The target is DNA polymerase III subunit beta, from the TACK group; the sequence shown may be only one domain of it.

Target sequence: MFSEKLRKLSIPEEIIEALTQFTENLKKNFSDAEVYLFGSYARGTWLKDSDVDLIVVSKSFGGLSIGERARKVRPLAPKNIAFELLIYTPEEFQKLKGRSIVLSDASEYWIRLL

Starting antibody Fv, heavy chain (H:) and light chain (L:), each numbered sequentially from its first residue: VH: EVQLVESGGGLIQPGGSLRLSCVVSGFDFNYNVFSWIRQAPGKGLEWVSVIQITGLTEYADSVKGRFTISRDSSQNTLYLQMNSLRAEDTAVYYCARGWNHFDAWGQGTLVTVSS VL: DIQMTQSPSPLSASVGDRVTITCQASQDISDFLNWYQQKPGKAPKLLIHDAEYLEAGVPSRFSGSGSGTDFTFTISSLQPEDIATYYCQQGGSDHWTFGGGTKVEIK

The two are predicted to dock like this:
Amino acid sequence: MFSEKLRKLSIPEEIIEALTQFTENLKKNFSDAEVYLFGSYARGTWLKDSDVDLIVVSKSFGGLSIGERARKVRPLAPKNIAFELLIYTPEEFQKLKGRSIVLSDASEYWIRLL
Amino acid sequence: EVQLVESGGGLIQPGGSLRLSCVVSGFDFNYNVFSWIRQAPGKGLEWVSVIQITGLTEYADSVKGRFTISRDSSQNTLYLQMNSLRAEDTAVYYCARGWNHFDAWGQGTLVTVSS
Amino acid sequence: DIQMTQSPSPLSASVGDRVTITCQASQDISDFLNWYQQKPGKAPKLLIHDAEYLEAGVPSRFSGSGSGTDFTFTISSLQPEDIATYYCQQGGSDHWTFGGGTKVEIK
């Protein structure tokens, strides 16, 4: 799966295991979920205290506020690793890829995990 | 060194407008989420608004429709536009890094809404 | 919104005492409960995130525990510099609600 690719980027096993557990939990709760790793971990420029930057996409987030989405997704994330979660519907994700400088840049290097 | 520095507070009459600024340094502005949090004199803390790295926003019910959070990456600056101010908006306004927890804070800027 | 109830408020203690502050959420927030210290005239400072994780540089005399709706913050041996107001804050859902605060005073 993605774990071999992440090992080639020298991402610590602790992070790879956390991402594996997180994506399995998401799949159980949101069957259409997509997950993308971006930021320093995806670029290979991470430091010990870097956040793990993730985008989570599902139709299930339609009509929900930022906080309501966080309430559904954050409990599935590890407690001891700082995950930074951007949580969107598919429609929002496509729109923001064209509008957000951050997402536009990230789309050139992000790693799809789910 | 992580720094957030607010400005733009002052005395304003009810119904007036102010814009607060928060200049950020010491970390990557673009890859961080920011919030405004306020504290009325002698009272507790109240979250006001958040802006995500993509520009998506959320507001407390008490300010929705009157306040607008924005960010300008070219200036490393977060803004809070406050319109239709009320006496109950009187508070010290802090900018902070984060949204689920707030791990860096500015010093605050006082907004007083009084006749 | 999720309501956060802190107790006691205020709290009087002597230097060297064990201080315990509790925080109750109106709904289950898992372990997404944060603790802040605020000294007069200063911005709040994050001490503990997600119930039990100390921020870097925070003395080990500070600790936190709990999950669900009931959370505890402890100072194992109160120091003079710990005189402050302490706030809990839920990070699990909309509006990221703060408790009313607990002012820790010298007895």
């Amino acid at each position: 799966m993605f774990s071999e690719k992440l090992r080639k980027l020298s991402i610590p096993e602790e992070i790879i295991e956390a991402l594996t557990q997180f994506t399995e939990n998401l799949k159980k709760n949101f069957s259409d979920a997509e997950v993308y790793l971006f930021g320093s971990y995806a670029r290979g420029t991470w430091l010990k205290d870097s956040d793990v930057d993730l985008i989570v996409v599902s139709k299930s987030f339609g009509g929900l506020s930022i906080g309501e989405r966080a309430r559904k997704v954050r409990p599935l994330a590890p407690k001891n690793i700082a995950f930074e979660l951007l949580i969107y519907t598919p429609e929002e994700f496509q729109k923001l890829k064209g509008r957000s400088i951050v997402l536009s840049d990230a789309s050139e290097y992000w790693i799809r995990l789910l | 060194e992580v720094q957030l520095v607010e400005s733009g507070g002052g005395l304003i009459q009810p119904g007036g407008s102010l814009r607060l600024s928060c200049v950020v340094s010491g970390f990557d502005f673009n890859y961080n989420v920011f919030s405004w949090i306020r504290q009325a004199p002698g009272k507790g803390l109240e979250w006001v608004s958040v802006i995500q790295i993509t520009g998506l926003t959320e507001y407390a019910d008490s300010v929705k429709g009157r306040f607008t959070i924005s960010r300008d990456s070219s200036q490393n600056t977060l803004y809070l536009q406050m319109n239709s101010l009320r006496a109950e908006d009187t508070a010290v306004y802090y900018c902070a890094r984060g949204w689920n927890h707030f791990d860096a804070w500015g010093q605050g800027t006082l907004v007083t809404v009084s006749s | 919104d999720i309501q956060m109830t802190q107790s006691p408020s205020p709290l009087s203690a002597s230097v060297g005492d064990r201080v315990t502050i509790t925080c109750q959420a109106s709904q289950d927030i898992s372990d997404f409960l944060n603790w802040y210290q605020q000294k007069p005239g200063k911005a709040p400072k994050l001490l503990i995130h997600d119930a039990e994780y100390l921020e870097a540089g925070v003395p080990s005399r500070f600790s936190g525990s709990g999950s669900g709706t009931d959370f505890t913050f402890t100072i194992s041996s109160l120091q003079p510099e710990d005189i402050a107001t302490y706030y809990c804050q839920q990070g699990g859902s909309d509006h990221w609600t703060f408790g009313g605060g607990t002012k820790v005073e010298i007895k």

The structures and the outcomes here are all computed, not measured: each effect on binding is a call based on how a structure prediction model scores the interface.

## Round 1: H:T54, H:W99 and L:F32

Problem: Take three substitutions together, H:T54->I, H:W99->L and L:F32->Y. In CDR-H2, H:T54 hydrogen-bonds to target Y88 and packs against target Y88, L96, S100 and L103. In CDR-H3, H:W99 packs on target I66 and A70. In CDR-L1, L:F32 rests on target R74 and P75. What is the predicted binding verdict?

Solution: Strongly unfavorable: much weaker predicted binding, so the reference stays as it is. H:I54 keeps only target Y88 and L96, and H:L99 keeps only target I66. L:Y32 stays on target R74 and gains a hydrogen bond to target K79. A likely factor is that isoleucine's side chain cannot hydrogen-bond to target Y88, but three changes share the result.

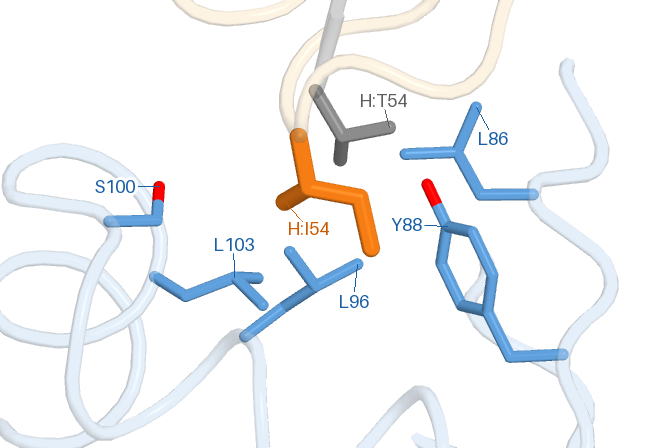
H:T54->I with target L86, Y88, L96, S100 and L103; the old side chain is gray, the new one orange and the target blue. Each close-up shows one of several predicted models, with close polar atoms joined by dashes; a bond that most other predictions lack is treated as absent in the text.

## Round 2: H:W99 and H:N100

Problem: Now stay within CDR-H3, with H:W99->L and H:N100->S. The tryptophan packs on target I66 and A70, and the asparagine on target R74. Is there any predicted binding benefit?

Solution: None. The pair is a predicted liability, and the reference is unchanged. H:L99 holds on to target I66 but loses A70, while H:S100 has no steady contact with the target. Both new side chains are smaller, which probably leaves less surface to bury; the round cannot say which matters more.

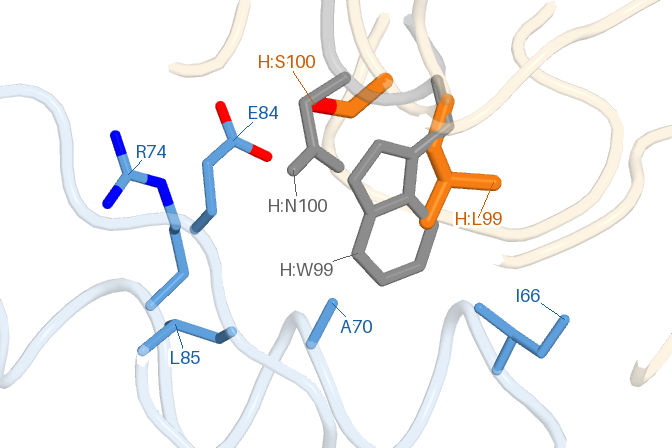
H:W99->L and H:N100->S with target I66, A70, R74, E84 and L85.

## Round 3: H:I53 and H:L56

Problem: Move to CDR-H2 for H:I53->Y and H:L56->E. H:I53 packs on target F38, L86 and V102; H:L56 packs on target Y88 and L96. Does predicted binding rise?

Solution: No, it falls a long way, and the reference stays. H:Y53 keeps all three neighbors and adds a hydrogen bond to target D53. H:E56 hydrogen-bonds to target Y88 and still packs there, but leaves L96. Nearby, H:Q52 loses its contacts with target I66 and Y88. A charged glutamate probably suits the nonpolar surroundings of target L96 poorly, though the tyrosine may also contribute.

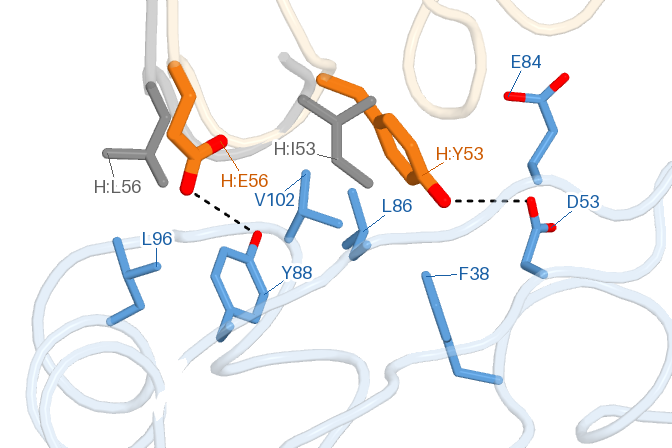
H:I53->Y and H:L56->E with target F38, D53, E84, L86, Y88, L96 and V102.

## Round 4: H:L56 and L:F32

Problem: The same H:L56 becomes isoleucine, H:L56->I, alongside L:F32->Y. Recall the old contacts: the leucine on target Y88 and L96, the phenylalanine on target R74 and P75. What is the predicted verdict this time?

Solution: Favorable: stronger predicted binding, and this design becomes the reference. Yet H:I56 now packs only on target L96, and L:Y32 only on target R74. The listed contacts shrink, so they do not explain the gain. What can be said is that H:56 stays nonpolar and L:32 stays aromatic.

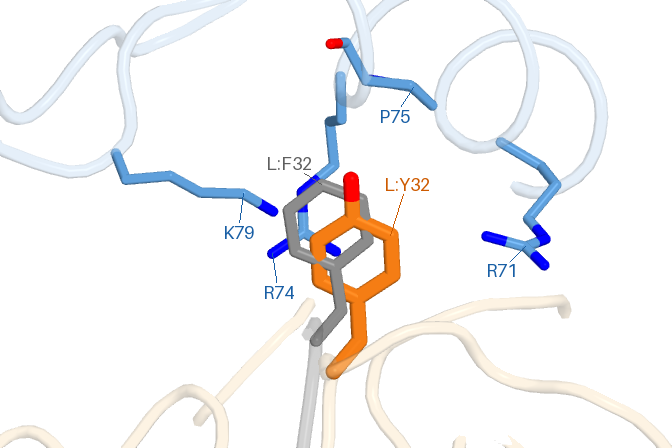
L:F32->Y with target R71, R74, P75 and K79.

## Round 5: H:I53 and H:H101

Problem: Two heavy-chain loops change, with H:I53->P in CDR-H2 and H:H101->R in CDR-H3. H:I53 packs on target F38, L86 and V102, while H:H101 has no steady contact. Any predicted binding benefit?

Solution: Yes, a predicted benefit, and the pair is carried forward. H:P53 keeps target L86 and V102 but gives up F38; H:R101 only grazes target A82. Elsewhere, H:Q52 now packs on target L86, and the side chain of H:E58 hydrogen-bonds to the backbone of target I66. Those added contacts may account for the gain, but the round does not separate the two substitutions.

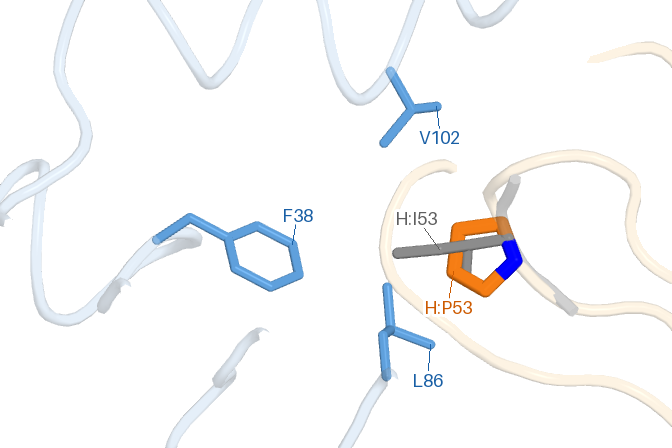
H:I53->P with target F38, L86 and V102.

## Round 6: H:Y31 and H:N100

Problem: Consider H:Y31->R in CDR-H1 with H:N100->Y in CDR-H3. H:Y31 packs on target F38, G39 and V102 and hydrogen-bonds to target Y109; H:N100 packs on target R74. Does predicted binding rise?

Solution: No, it stays flat, and the reference is kept. H:R31 still packs on target F38 and G39 and forms a salt bridge with target D53. H:Y100 remains on target R74. Meanwhile H:E58 and H:W99 lose hydrogen bonds to target I66 and E84. The new charge pairing may offset those losses.

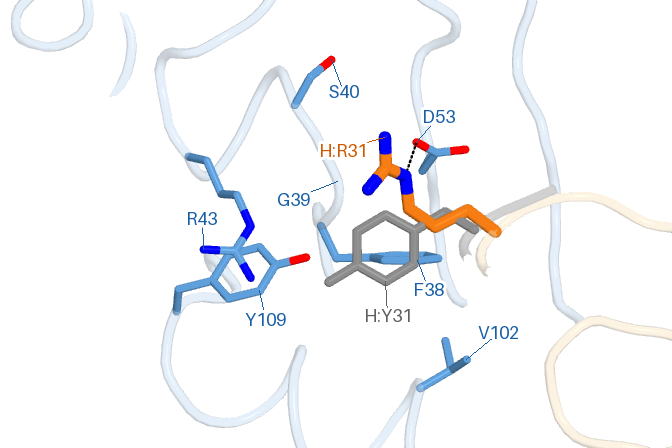
H:Y31->R with target F38, G39, S40, R43, D53, V102 and Y109.

## Round 7: H:T54 and H:E58

Problem: Back in CDR-H2, try H:T54->V and H:E58->F. The threonine has its hydrogen bond to target Y88 and packs on Y88, L96, S100 and L103. The glutamate packs on target S65 and I66, and its side chain hydrogen-bonds to the backbone of I66. What is the predicted verdict?

Solution: Clearly unfavorable: much weaker predicted binding, with no change to the reference. H:V54 keeps target L96, S100 and L103 but loses Y88 altogether, and H:F58 touches only target I66. Both new side chains are nonpolar and cannot replace the lost hydrogen bonds, a plausible reason for the joint drop.

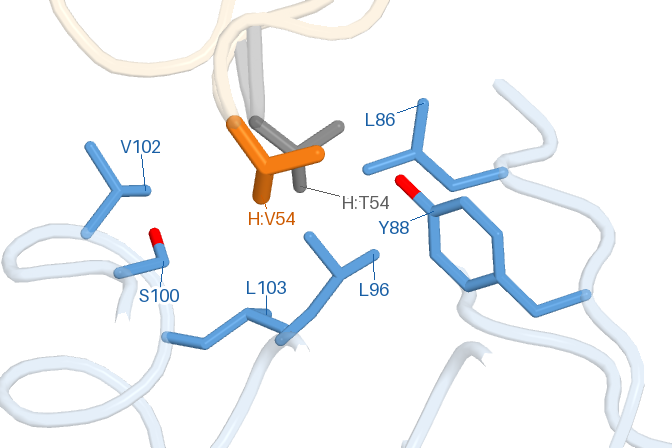
H:T54->V with target L86, Y88, L96, S100, V102 and L103.

## Round 8: H:E58 and L:I29

Problem: Suppose H:E58 becomes a different aromatic, H:E58->Y, while CDR-L1 takes L:I29->N. H:E58 has the contacts just described, to target S65 and I66; L:I29 only skims target R71. Any predicted benefit?

Solution: No benefit and no harm is predicted, so the reference stands. H:Y58 packs on target I66 but loses S65 and the hydrogen bond, and L:N29 still skims target R71. In the light chain, the backbone of L:S30 hydrogen-bonds to target K79, and the side chain of L:Y32 to the backbone of target R74. These gains may balance the loss.

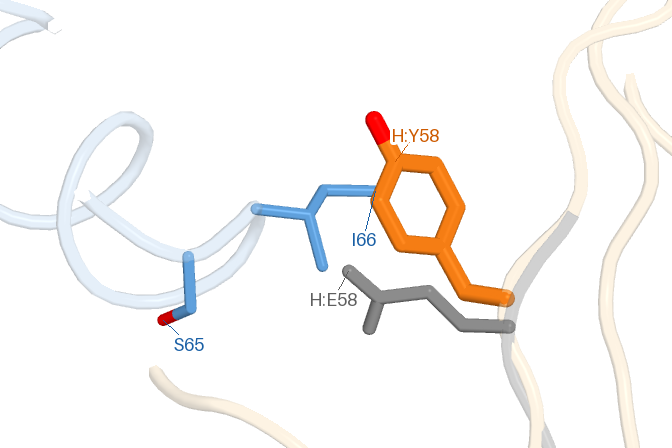
H:E58->Y with target S65 and I66.

## Round 9: H:N100 and H:R101

Problem: Put two acids in CDR-H3, H:N100->D and H:R101->D. H:N100 packs on target R74, and H:R101 merely grazes target A82. Does predicted binding rise beside a positively charged arginine?

Solution: No, it falls, and the reference remains. H:D100 does form a salt bridge with target R74 while still packing there, but H:D101 has no steady contact. H:W99 also loses its hydrogen bond to target E84, and L:W96 its packing on target G67. Those losses may outweigh the new charge pair.

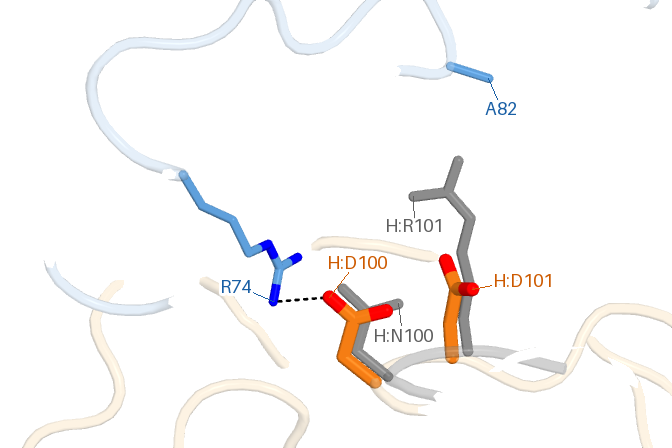
H:N100->D and H:R101->D with target R74 and A82.

## Round 10: L:Y32 and L:D50

Problem: Turn to the light chain, with L:Y32->V in CDR-L1 and L:D50->Q in CDR-L2. Both old residues meet target R74, the tyrosine by packing and the aspartate through a salt bridge. What is the predicted verdict?

Solution: Strongly unfavorable: much weaker predicted binding, and neither substitution is kept. L:V32 packs on target R74 and P75. The side chain of L:Q50 hydrogen-bonds to the backbone of target R74 and packs on R74 and K79. The backbone hydrogen bond from L:G91 to R74 disappears. Neutral glutamine cannot restore the salt bridge, which may be part of the problem.

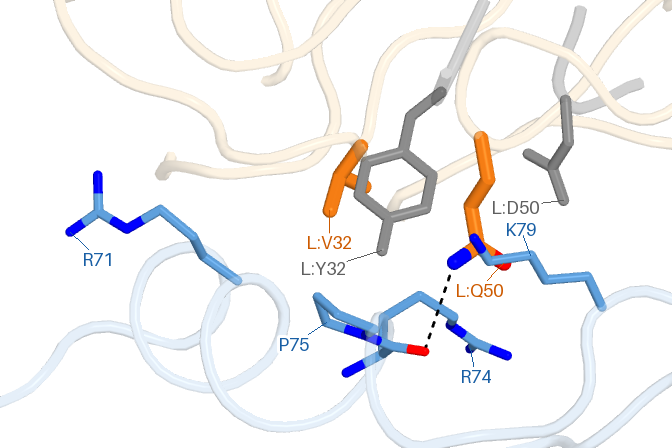
L:Y32->V and L:D50->Q with target R71, R74, P75 and K79.

## Round 11: H:T54, L:E52 and L:G91

Problem: H:T54->I returns, now with L:E52->S in CDR-L2 and L:G91->S in CDR-L3. H:T54 has its hydrogen bond to target Y88 and its four packing neighbors, Y88, L96, S100 and L103. L:E52 has no steady contact, and the backbone of L:G91 hydrogen-bonds to target R74. Is a benefit predicted?

Solution: None; the trio is a predicted liability, and the reference is unchanged. The whole binder shifts on the target, which blurs the comparison. H:I54 packs on target Y88, E92 and L96, with a backbone hydrogen bond to R99. L:S52 still has no steady contact. L:S91 keeps its backbone bond and adds a side-chain one, both to target R74. Losing the threonine's bond to target Y88 is again a likely factor.

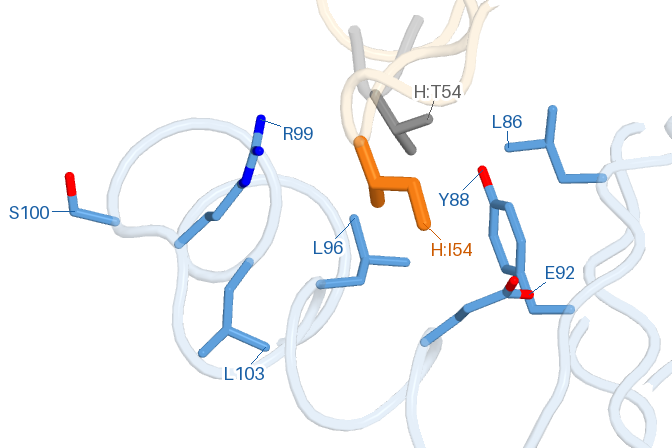
H:T54->I with target L86, Y88, E92, L96, R99, S100 and L103.

## Round 12: H:N100 and L:Y32

Problem: Now pair H:N100->R with L:Y32->W. Both old residues pack on target R74. Does predicted binding rise?

Solution: No, it drops sharply, and the reference stays. H:R100 leaves target R74 and forms a salt bridge with target E84 instead, while L:W32 packs on target R74 and P75. H:Q52 loses its packing on target I66 and L86. Two arginines carry like charges, so repulsion may help explain why H:R100 leaves R74.

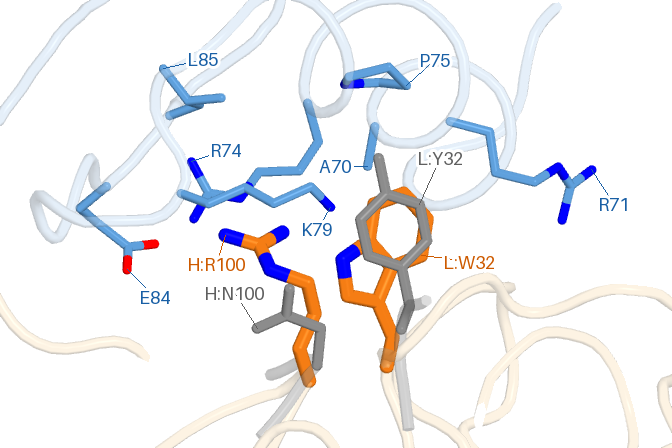
H:N100->R and L:Y32->W with target A70, R71, R74, P75, K79, E84 and L85.

## Round 13: H:N30, L:I29 and L:S30

Problem: Three marginal positions change at once: H:N30->P, L:I29->S and L:S30->D. H:N30 just reaches target V102, and the two light-chain residues just reach target R71. What verdict would you predict?

Solution: Indifferent: no real change in predicted binding, and the reference holds. H:P30 still just reaches target V102, L:S29 loses steady contact, and L:D30 makes a backbone hydrogen bond to target K79. With so little contact to begin with, a small effect is unsurprising.

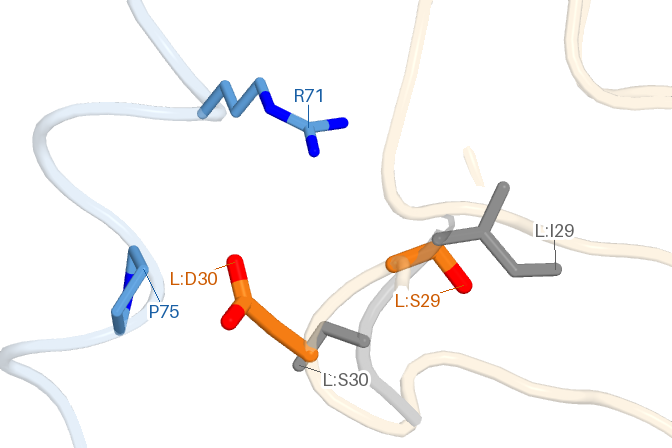
L:I29->S and L:S30->D with target R71 and P75.

## Round 14: H:N32 and L:Y32

Problem: L:Y32->W comes back, this time with H:N32->Y in CDR-H1. L:Y32 packs on target R74; H:N32 scarcely meets target D51. Any predicted benefit?

Solution: No benefit, no harm, by prediction; the reference is kept. L:W32 packs on target R74 and P75, and H:Y32 has no steady contact. Tryptophan is also aromatic, which may be why it is tolerated here. Set beside round 12, this hints that H:N100->R accounts for much of that earlier fall, though the partners differ.

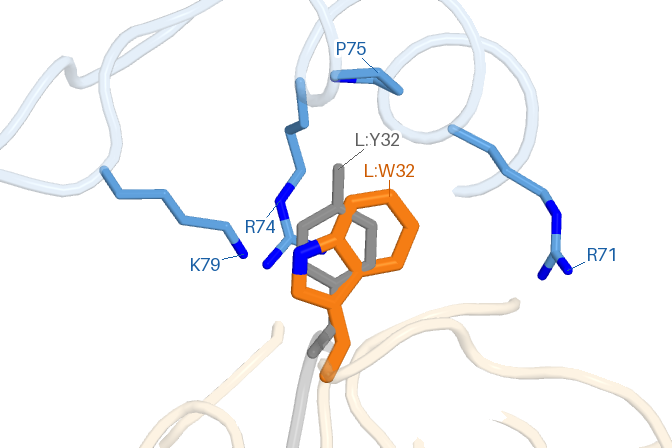
L:Y32->W with target R71, R74, P75 and K79.

## Round 15: H:V33, H:N100 and L:D31

Problem: Try H:V33->T, H:N100->H and L:D31->A. H:V33 has no steady contact, H:N100 packs on target R74, and L:D31 forms a salt bridge with target K79. Does predicted binding rise when that salt bridge is given up?

Solution: Yes, it rises, and this design becomes the reference. H:H100 packs on target R74 and also hydrogen-bonds to it. H:T33 remains without steady contact, and L:A31 only brushes target K79. The side chain of L:Y32 now hydrogen-bonds to the backbone of target R74. Histidine is both polar and aromatic, which may suit R74, but the three substitutions share the credit.

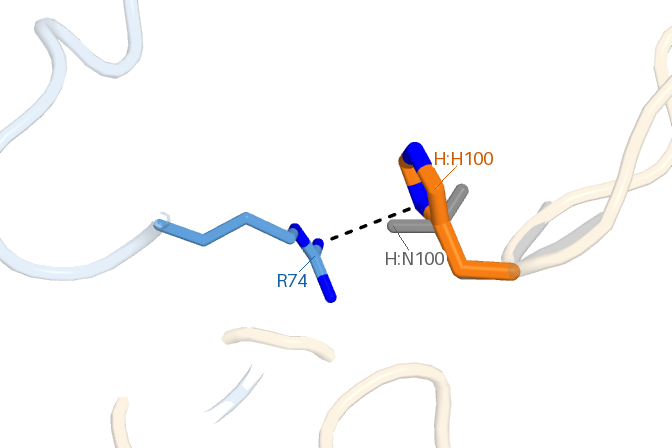
H:N100->H with target R74.

## Round 16: L:Q27 and L:A31

Problem: In CDR-L1, consider L:Q27->T and L:A31->T. The old residues make only glancing contact, L:Q27 with target R71 and L:A31 with target K79. What is the predicted verdict?

Solution: Indifferent: no real change is predicted, and the reference stays. L:T27 loses steady contact, while L:T31 gains a hydrogen bond to target K79. One small loss and one small gain may simply cancel.

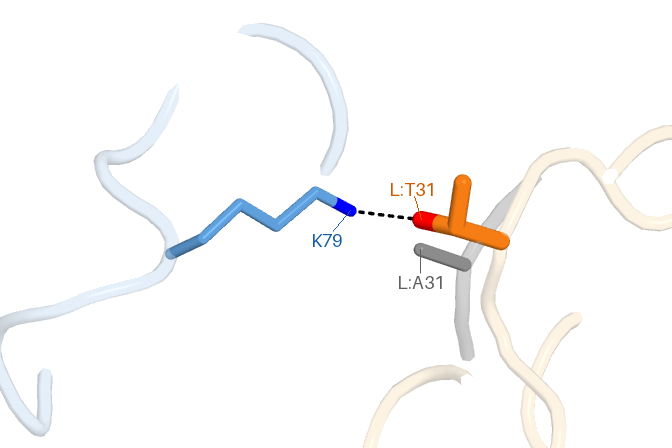
L:A31->T with target K79.

## Round 17: H:Y31 and L:Y32

Problem: Finally, two tyrosines are replaced, H:Y31->F and L:Y32->V. H:Y31 packs on target F38, G39, R43 and V102 and hydrogen-bonds to target Y109. L:Y32 packs on target R74, and its side chain hydrogen-bonds to that residue's backbone. Any predicted benefit?

Solution: None; the pair is a predicted liability, and the reference is unchanged. H:F31 keeps target F38, G39 and V102 but loses R43 and the bond to Y109, and L:V32 has no steady contact. Phenylalanine lacks tyrosine's hydroxyl and valine lacks its aromatic ring, so both losses plausibly count.

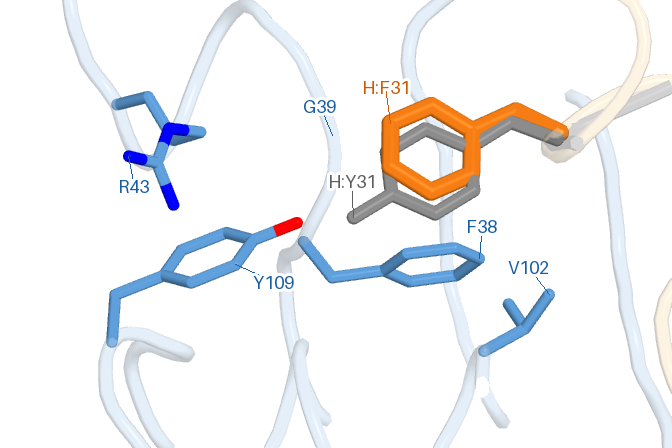
H:Y31->F with target F38, G39, R43, V102 and Y109.

## Where the rounds end

The best design overall is the reference set in round 15. It combines H:V33->T, H:I53->P, H:L56->I, H:N100->H, H:H101->R, L:D31->A and L:F32->Y, and its predicted binding is far stronger than the start's.

Final design: VH: EVQLVESGGGLIQPGGSLRLSCVVSGFDFNYNTFSWIRQAPGKGLEWVSVIQPTGITEYADSVKGRFTISRDSSQNTLYLQMNSLRAEDTAVYYCARGWHRFDAWGQGTLVTVSS VL: DIQMTQSPSPLSASVGDRVTITCQASQDISAYLNWYQQKPGKAPKLLIHDAEYLEAGVPSRFSGSGSGTDFTFTISSLQPEDIATYYCQQGGSDHWTFGGGTKVEIK

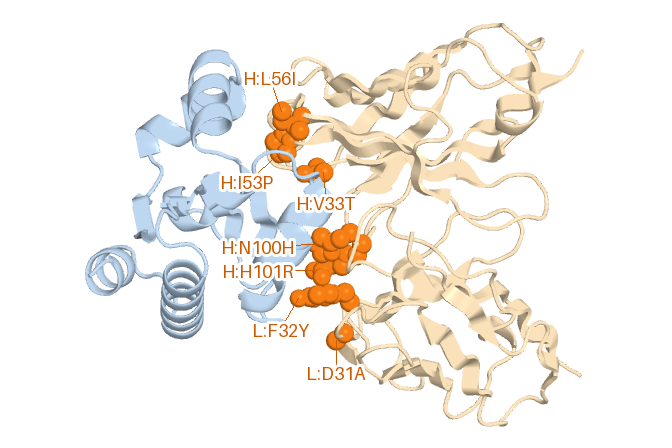
The whole final complex, with the target pale blue, the binder pale orange and the side chains that differ from the start shown as orange spheres.

## What this target wants from a binder

The predictions favor a small polar side chain at H:54. Threonine bonds to target Y88 while packing beside L96, and all three rounds that replace it with isoleucine or valine lose ground, though never with that change alone. Around it, H:53 and H:56 appear to favor compact nonpolar residues: proline and isoleucine arrive in gains, tyrosine and glutamate together in a large loss.

At H:99, keep the large tryptophan over target I66 and A70; leucine appears only in losing rounds. At H:100, facing target R74, histidine comes with a gain and tyrosine is neutral, while serine, aspartate and arginine all sit in losing sets. Opposite charge alone is therefore no guarantee there, and like charge looks risky.

L:32 favors an aromatic residue, since both rounds with valine lose. H:31 does well as tyrosine and tolerates arginine. H:58 accepts glutamate or tyrosine; phenylalanine is doubtful, having been tried only beside a change at H:54. Replacing L:D50 also looks risky, on the evidence of one shared round. The edge of CDR-L1, from L:27 to L:31, is forgiving, so it offers room to vary but little predicted gain by itself.